Mutating a nanobody against a clostridial MobA/VirD2-like nuclease domain

The target is a MobA/VirD2-like nuclease domain-containing protein from Clostridia, possibly just one domain of it: MATTRIIPMHRNQGRTVLQSLSARTDYVMNPNKTEEGQLIRCYECEAATVDVEFLLAKQQYKAITGREVKEKGDVIAYQLRQSFYPGEITPEQANQLGYELAMKFTEGKHQFVVATHVDKAHVHNHIVFNSTTLDCTQVQ

The starting binder is a nanobody (VHH): EVQLVESGGGLVQAGGSLRLFCAASGFNVSSYAFAWLRQAPGKRREWVALITSDGTAAYADSVKDRFTISRDNAKNTVSLQMNSLKPEDTAIYFCARFVGINLDLWGQGTQVTVSS

In silico complex, binder last:
């Protein structure tokens, strides 16, 4: 039985929003844990530029709405973590389920990346989705 | 046939200025938002500036007050005026078009080299 946990992400102390996003996306997309990137899927973004694309959505939000997003204290992204028992699922099946979970959870309204980690006995998904909506008019 | 072509790159001394141009073919720049991004050797691609379809500009902190993004609808171009250049600004500069939230069209890039 898979377990699922959501963790809000904030700007790391002493770092910019971009640096904080980059640190998280680098962590989840680590090729040593994702079969050299074979276990990464993205929605409305590209793996190579996901951190910049998330930031640019926030800049468009500011330009469209006129609203300031407070970098300190505001949620810049969310992480979903989904863990499976050993032998419960193949890495490829886990990645597909992670993508489906991300799509259902975000209702298709947020950019996200799904990375499946296979470096431990438990296969698990890291899903990072932008707090800003695709239309750049809302922040969750 | 839809494309973006960057120009205006080159070698410039620190403290100098350079203007980059991004020429659009097959569509009107007035209908889209654009970004300038850059990539130095061995580093990840980072954003530099954006301009919305209605003309609002935003900048990365590292270039704020030195760089200006603008659009010329008559010439169908987006440009980046770069003043007070530093060696840290050395990179390949890319122009990219937004369709919605996606950067769906990229130019080939133009090299900017800032010597000390």
């Amino acid at each position: 039985m898979a377990t699922t946990r959501i963790i809000p992400m904030h700007r790391n102390q002493g770092r910019t929003v971009l640096q904080s996003l980059s640190a998280r996306t680098d962590y989840v997309m680590n090729p040593n844990k994702t079969e050299e990137g074979q276990l990464i899927r993205c929605y409305e973004c590209e793996a190579a530029t996901v951190d910049v694309e998330f930031l640019l959505a926030k800049q468009q939000y500011k330009a469209i709405t006129g609203r300031e997003v407070k970098e300190k204290g505001d949620v810049i992204a969310y992480q979903l973590r989904q863990s499976f028992y050993p032998g419960e699922i193949t890495p490829e099946q886990a990645n597909q389920l992670g993508y489906e979970l991300a799509m259902k959870f975000t209702e298709g309204k947020h950019q996200f990346v799904v990375a499946t980690h296979v470096d431990k006995a438990h296969v698990h998904n890291h899903i990072v989705f932008n707090s800003t909506t695709l239309d750049c008019t809302q922040v969750q | 046939e839809v494309q973006l072509v960057e120009s205006g790159g080159g070698l410039v001394q620190a403290g100098g200025s350079l203007r980059l141009f991004c020429a659009a073919s097959g569509f009107n720049v007035s209908s889209y938002a654009f970004a300038w991004l850059r990539q130095a050797p061995g580093k990840r691609r980072e954003w530099v500036a954006l301009i919305t379809s209605d003309g609002t500009a935003a900048y990365a902190d590292s270039v704020k007050d030195r760089f200006t993004i603008s659009r010329d609808n008559a010439k169908n171009t987006v440009s980046l005026q770069m003043n007070s250049l530093k060696p840290e600004d050395t990179a390949i500069y890319f122009c990219a078009r937004f369709v919605g939230i996606n950067l769906d069209l990229w130019g080939q890039g133009t090299q900017v080299t800032v010597s000390s």

The site is a helical surface with loops beside it. On the helical part, binder W47 lies against target L55, L56 and Q59, while binder L50 meets Q59, T56 meets A63, and F98 meets L56 and Q60. Binder R44 hydrogen-bonds to target S22 and forms salt bridges with D26 and D51. Toward the loops, binder I101 sits among target A57, Q111, L134 and C136, and binder N102 hydrogen-bonds to target E44.

Numbering runs sequentially along each chain, with no antibody scheme. All structures and outcomes here are computed, and none is confirmed by experiment. Each mutant is made from, and compared with, the working design, meaning the best binder up to that point.

For the A35K plus I101Q mutant, the predicted strength of binding shrinks. Binder A35 in CDR1 only grazes target L56, while I101 in CDR3 occupies the largely nonpolar patch around target A57 and L134. The mutant cannot be placed reliably on the target. A long, charged lysine beside a leucine and a polar amide in that patch could each be costly, but their effects can't be separated.

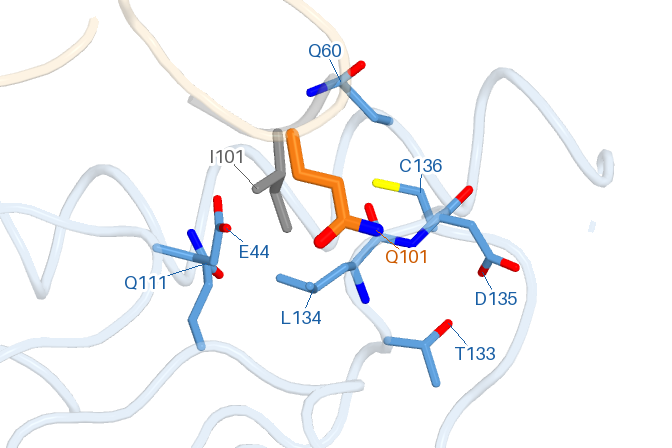
I101Q laid onto the earlier design's pose, with the old side chain gray, the new one orange, and target residues including Q111, L134 and C136 blue. Dashes in these pictures mark polar contacts in a single prediction; the text follows the consensus of the predictions, so the two can differ.

Here's what F98M does to this binder: it lowers predicted affinity. The CDR3 phenylalanine rests against target L56 and Q60, and with methionine no dependable bound arrangement emerges. In this background, the flexible chain may support the interface less well than the rigid ring.

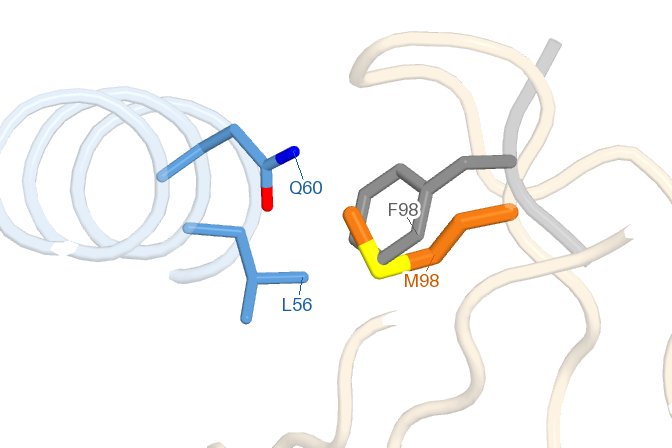
F98M beside target L56 and Q60.

Per the model, L50H with F98T probably lowers affinity for the target. Binder L50 in CDR2 covers target Q59, and F98 covers L56 and Q60. Both replacements are more polar, and threonine is much smaller than the ring it replaces. Lost nonpolar contact is a reasonable guess, though the mutant's placement is uncertain and neither mutation can be blamed alone.

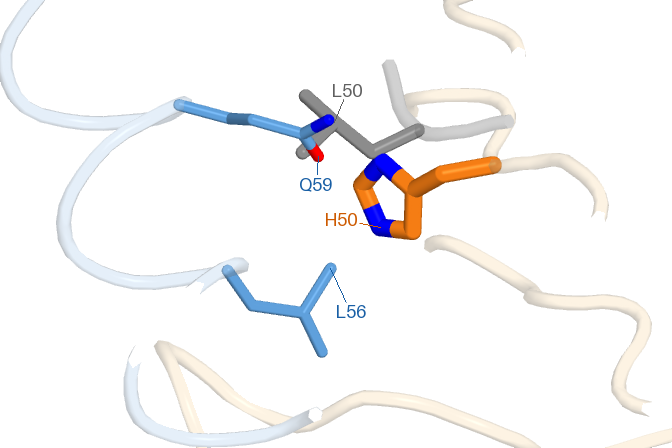
L50H beside target L56 and Q59.

The thing to know about F98K is that it is predicted to weaken the interaction with the target. There is no trustworthy complex to read new contacts from. Lysine would bring a charge to where the ring meets target L56 and Q60, and neither of those can neutralize it.

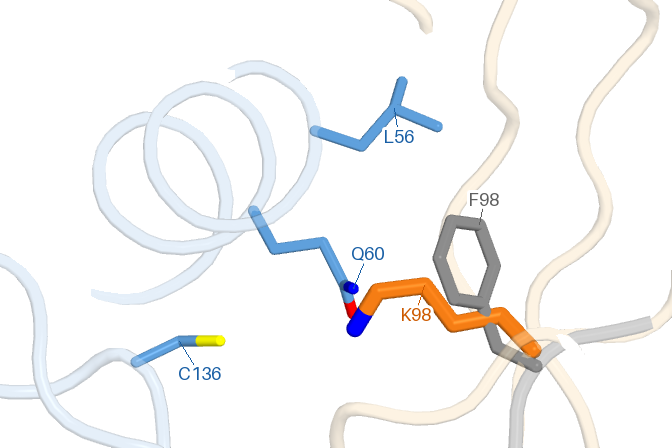
F98K laid onto the earlier design's pose, with target L56, Q60 and C136.

Owing to A33L and N102I together, the modelled complex weakens. Binder A33 in CDR1 just brushes target Q60, and N102 in CDR3 hydrogen-bonds to target E44. An isoleucine side chain cannot make that bond, and leucine might crowd Q60. Both ideas remain inferences, since the mutant's binding geometry is unresolved.

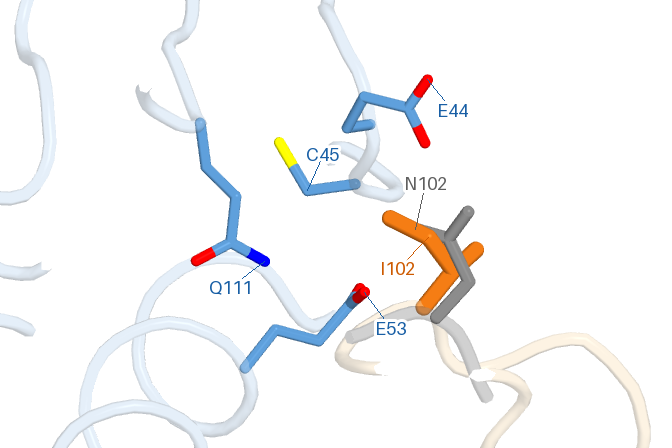
N102I with target E44, C45, E53 and Q111.

For the N102Q mutant, the predicted strength of binding grows. Asparagine touches and hydrogen-bonds to target E44, whereas glutamine lies against both E44 and C45, without that bond in this structure. The extra methylene seems to let a neutral amide reach farther along the target loop. N102Q goes into the working design.

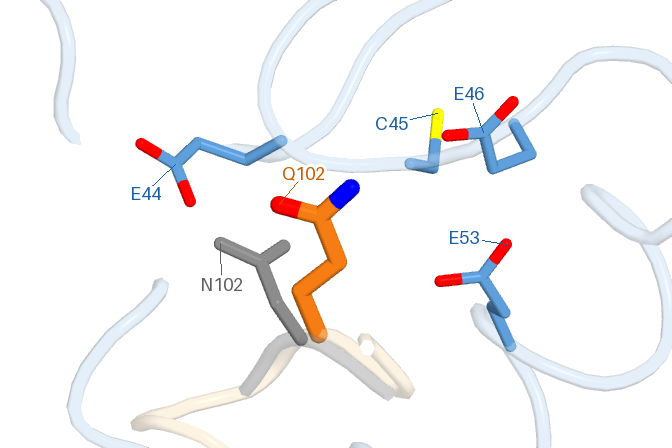
N102Q with target E44, C45, E46 and E53.

Here's what F98H does: it sharply lowers predicted affinity. Histidine keeps a ring at this position, yet the model no longer settles on a binding mode. Its smaller, more polar ring probably makes a poor partner for target L56, which suggests that aromatic character alone is not enough.

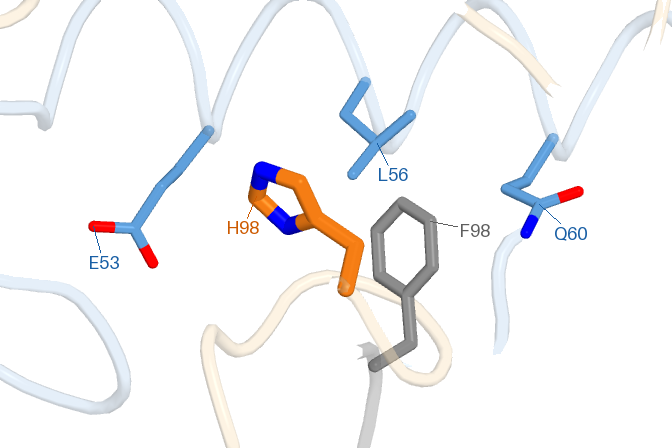
F98H with target E53, L56 and Q60.

Per the model, T56N probably leaves affinity for the target about where it is. This CDR2 threonine rests on target A63, and asparagine only skims it. Loosening that contact appears to cost little, but there is no clear gain, so the working design keeps T56.

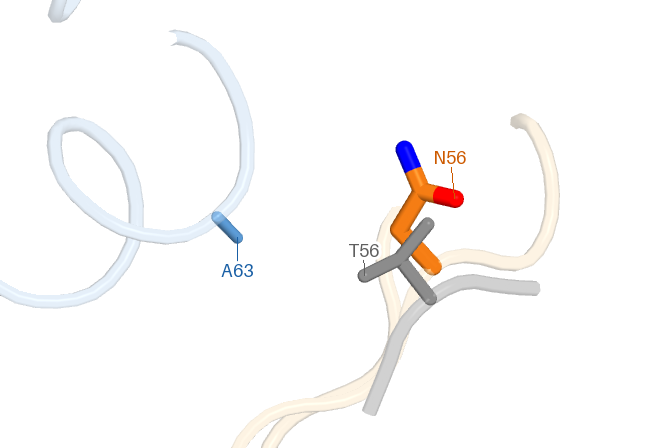
T56N beside target A63.

The thing to know about F98M combined with I101V is that the pair strengthens the predicted interaction. Binder M98 keeps the contacts with target L56 and Q60. The shorter V101 gives up target C136, stays against A57, Q111 and L134, and adds a backbone hydrogen bond to Q111. Nearby, binder G100 gains a backbone hydrogen bond to target Q60, and binder Q102 now hydrogen-bonds to target E44.

It looks as though CDR3 settles more snugly with the two slimmer side chains. Recall that F98M alone is unfavorable in the starting design, so context appears to matter. Valine can't take sole credit, because it is never tested alone and Q102 is now present too. Both mutations are carried forward.

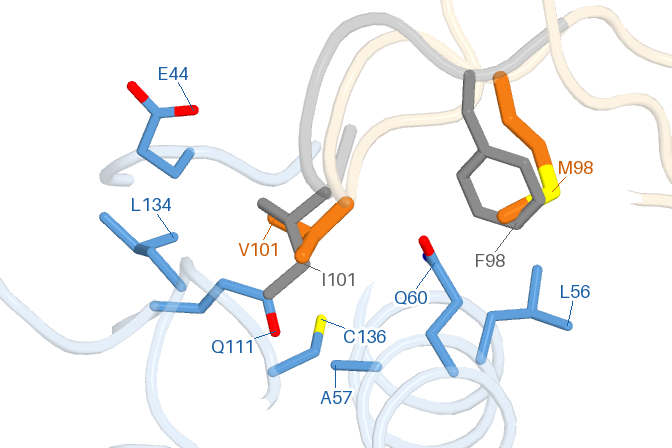
I101V and F98M with target E44, L56, A57, Q60, Q111, L134 and C136.

Owing to S30G, the modelled complex strengthens. Neither serine nor glycine at this CDR1 position makes a consistent contact with the target, and elsewhere binder M98 loses its contact with target Q60. The contacts don't explain the gain, although glycine's backbone freedom might help the loop. S30G joins the working design.

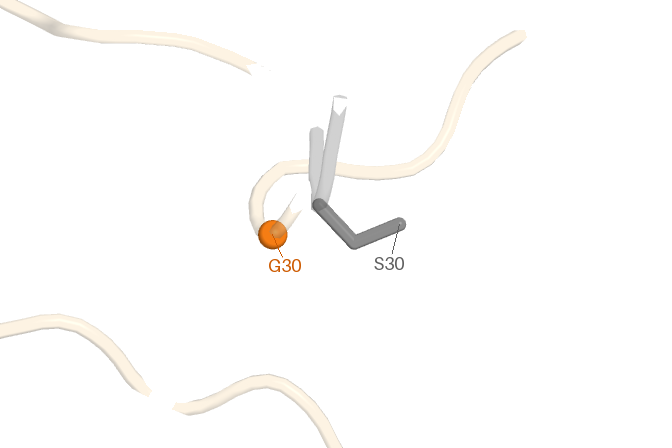
S30G, with no target residue close enough to be drawn.

For the V101Y mutant, the predicted strength of binding shrinks a great deal. Tyrosine still meets target A57 and L134 and also reaches Q60, but it loses both the packing and the backbone hydrogen bond with Q111. The bond from binder Q102 to target E44 goes as well. The large ring probably pushes this stretch of CDR3 out of position.

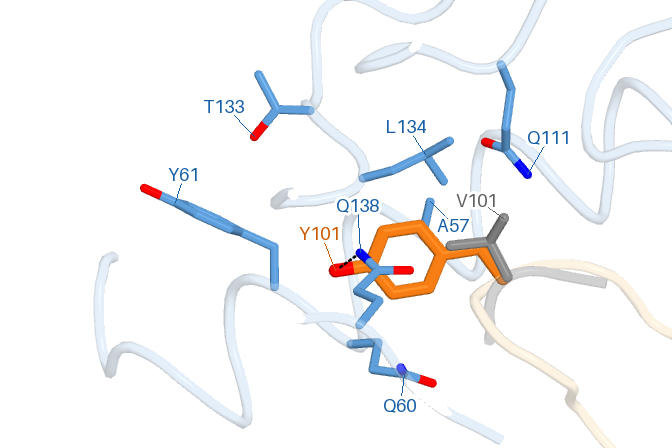
V101Y among target residues including A57, Q60, Y61, Q111 and L134.

Here's what L103K does to this binder: it greatly lowers predicted affinity. Binder L103 in CDR3 lies against target E53 and L56 and makes a backbone hydrogen bond to E53. You might expect lysine to pair with that glutamate, but it holds no lasting target contact, and the nanobody docks differently. Leucine's nonpolar fit seems to matter more than a possible charge pair.

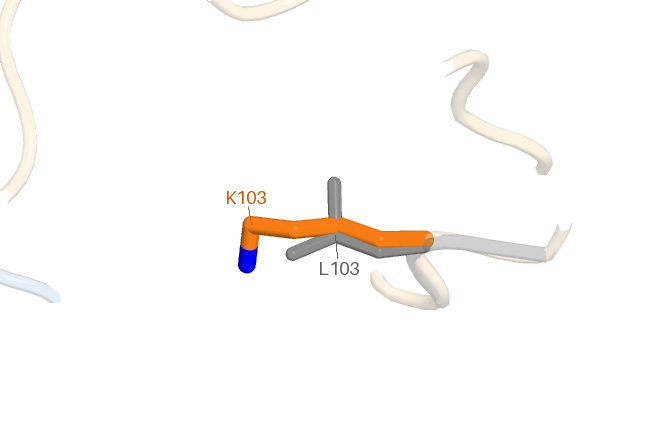
L103K, with the old binder laid onto the new pose and no target residue close enough to be drawn.

Per the model, L103Y probably lowers affinity for the target by a wide margin. The leucine's contacts with target E53 and L56 give way to a complex too uncertain to interpret. Tyrosine offers plenty of nonpolar surface, so its size, flat shape or hydroxyl may be the trouble.

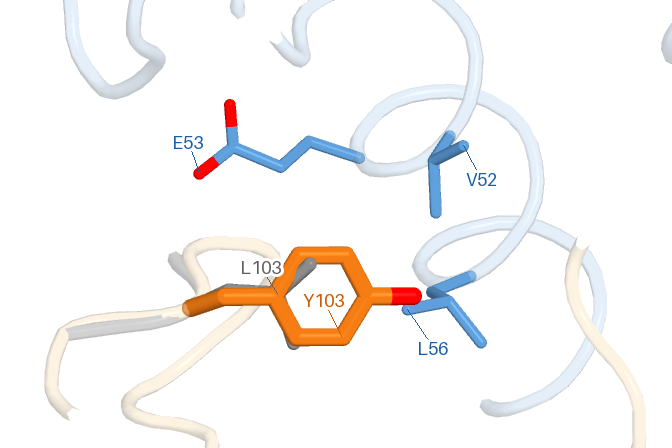
L103Y laid onto the earlier design's pose, with target V52, E53 and L56.

The thing to know about M98I is that it weakens the computed interaction. Methionine sits firmly against target L56, whereas isoleucine makes only glancing contact with L56 and Q60. Both are hydrophobic, so shape is the likely difference: isoleucine branches next to the backbone and has less reach.

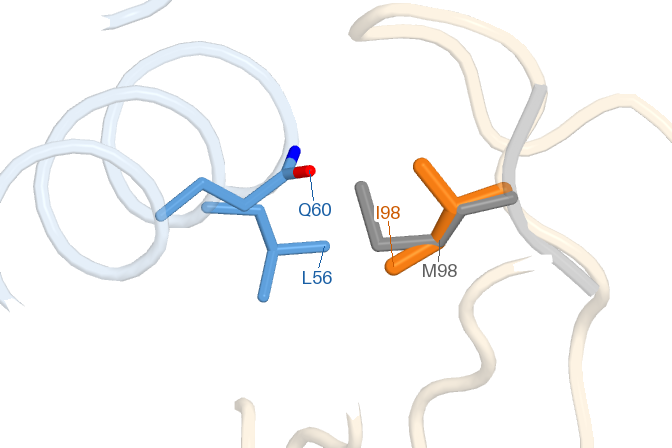
M98I beside target L56 and Q60.

Owing to Q102E, the predicted complex weakens severely. Glutamine hydrogen-bonds to target E44 and also contacts C45. Glutamate still touches E44, but loses the bond and the C45 contact and puts a negative charge near target E44 and E46. Since the two side chains are nearly the same shape, repulsion and the missing hydrogen-bond donor are the likely causes. Binder M98 regains contact with target Q60, which doesn't make up for it.

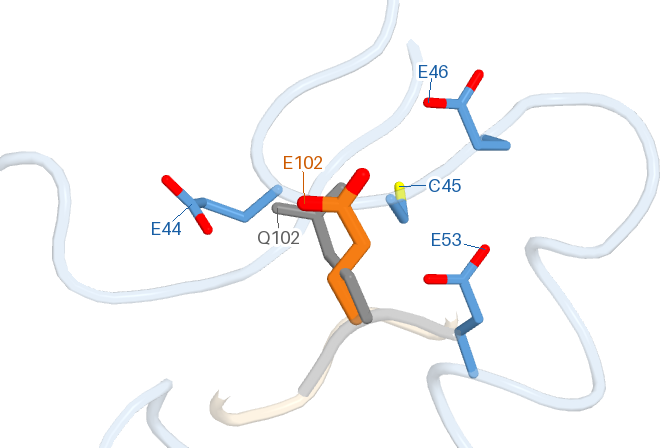
Q102E with target E44, C45, E46 and E53.

For the T56S mutant, the predicted strength of binding persists at about the same level. Removing threonine's methyl group leaves only a faint contact with target A63. As with asparagine, that seems to matter little, and T56 stays.

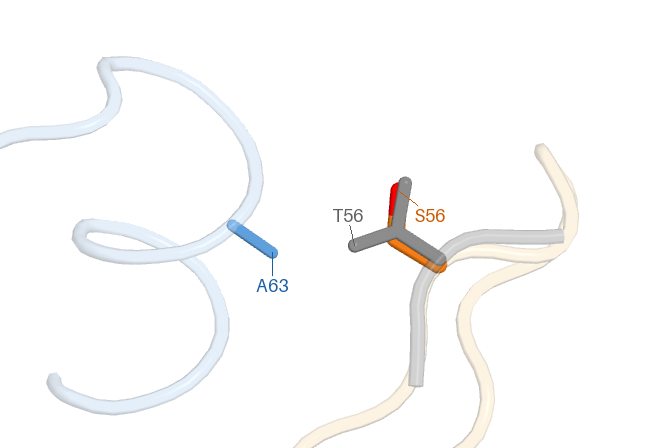
T56S beside target A63.

Here's what A58T does to this binder: it raises predicted affinity. The CDR2 alanine hardly reaches target Q59, while threonine hydrogen-bonds to it. A small side chain with a hydroxyl plausibly gives a polar partner to a glutamine already flanked by binder W47 and L50. A58T is kept.

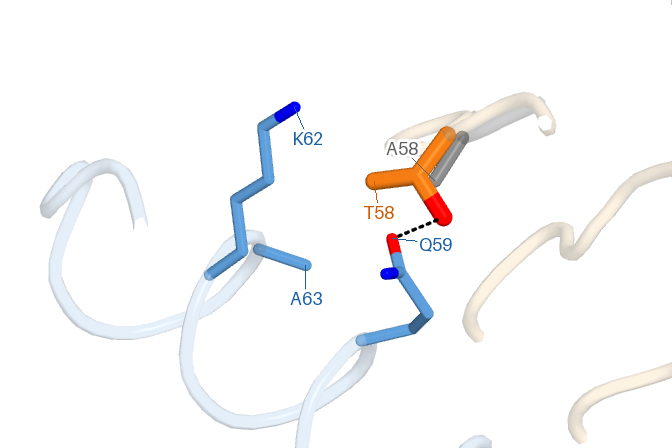
A58T with target Q59, K62 and A63.

The best design overall carries S30G, A58T, F98M, I101V and N102Q. It is predicted to bind far better than the start, and its interface is modelled with confidence.

Its sequence is: EVQLVESGGGLVQAGGSLRLFCAASGFNVGSYAFAWLRQAPGKRREWVALITSDGTATYADSVKDRFTISRDNAKNTVSLQMNSLKPEDTAIYFCARMVGVQLDLWGQGTQVTVSS

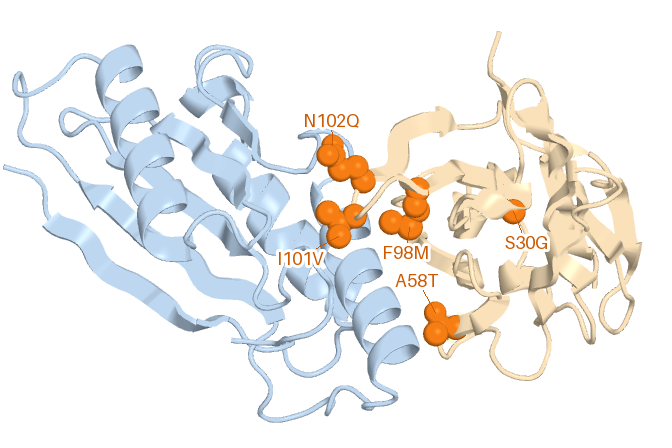
The whole final complex, with the target pale blue, the binder pale orange, and the side chains that differ from the start as orange spheres.

What the predictions favor against this target is nonpolar cover over the helix around L56, with hydrogen bonds alongside. Binder A35, W47, L50, M98 and L103 all converge on target L56. The framework also sets L37 against target V52, W106 against T49, and R44 against S22, D26 and D51. Binder D61 sits near the like-charged target E71. No mutant tests these framework positions, so their roles rest on the modelled structure alone.

In CDR3, the predictions favor a hydrophobic side chain with enough reach at 98: phenylalanine in the starting context, or methionine alongside V101 and Q102. They favor a compact nonpolar residue at 101, neutral glutamine at 102 facing target E44, and leucine at 103. That combination comes with backbone hydrogen bonds to target Q60, Q111 and E53. Elsewhere, threonine at 58 supplies a bond to target Q59, glycine at 30 helps for no visible reason, and position 56 accepts any of the small polar residues tried.

The things to avoid, by these predictions, are polar or charged side chains at 98, a bulky ring at 101, lysine or tyrosine in place of L103, and a negative charge at 102 beside target E44 and E46.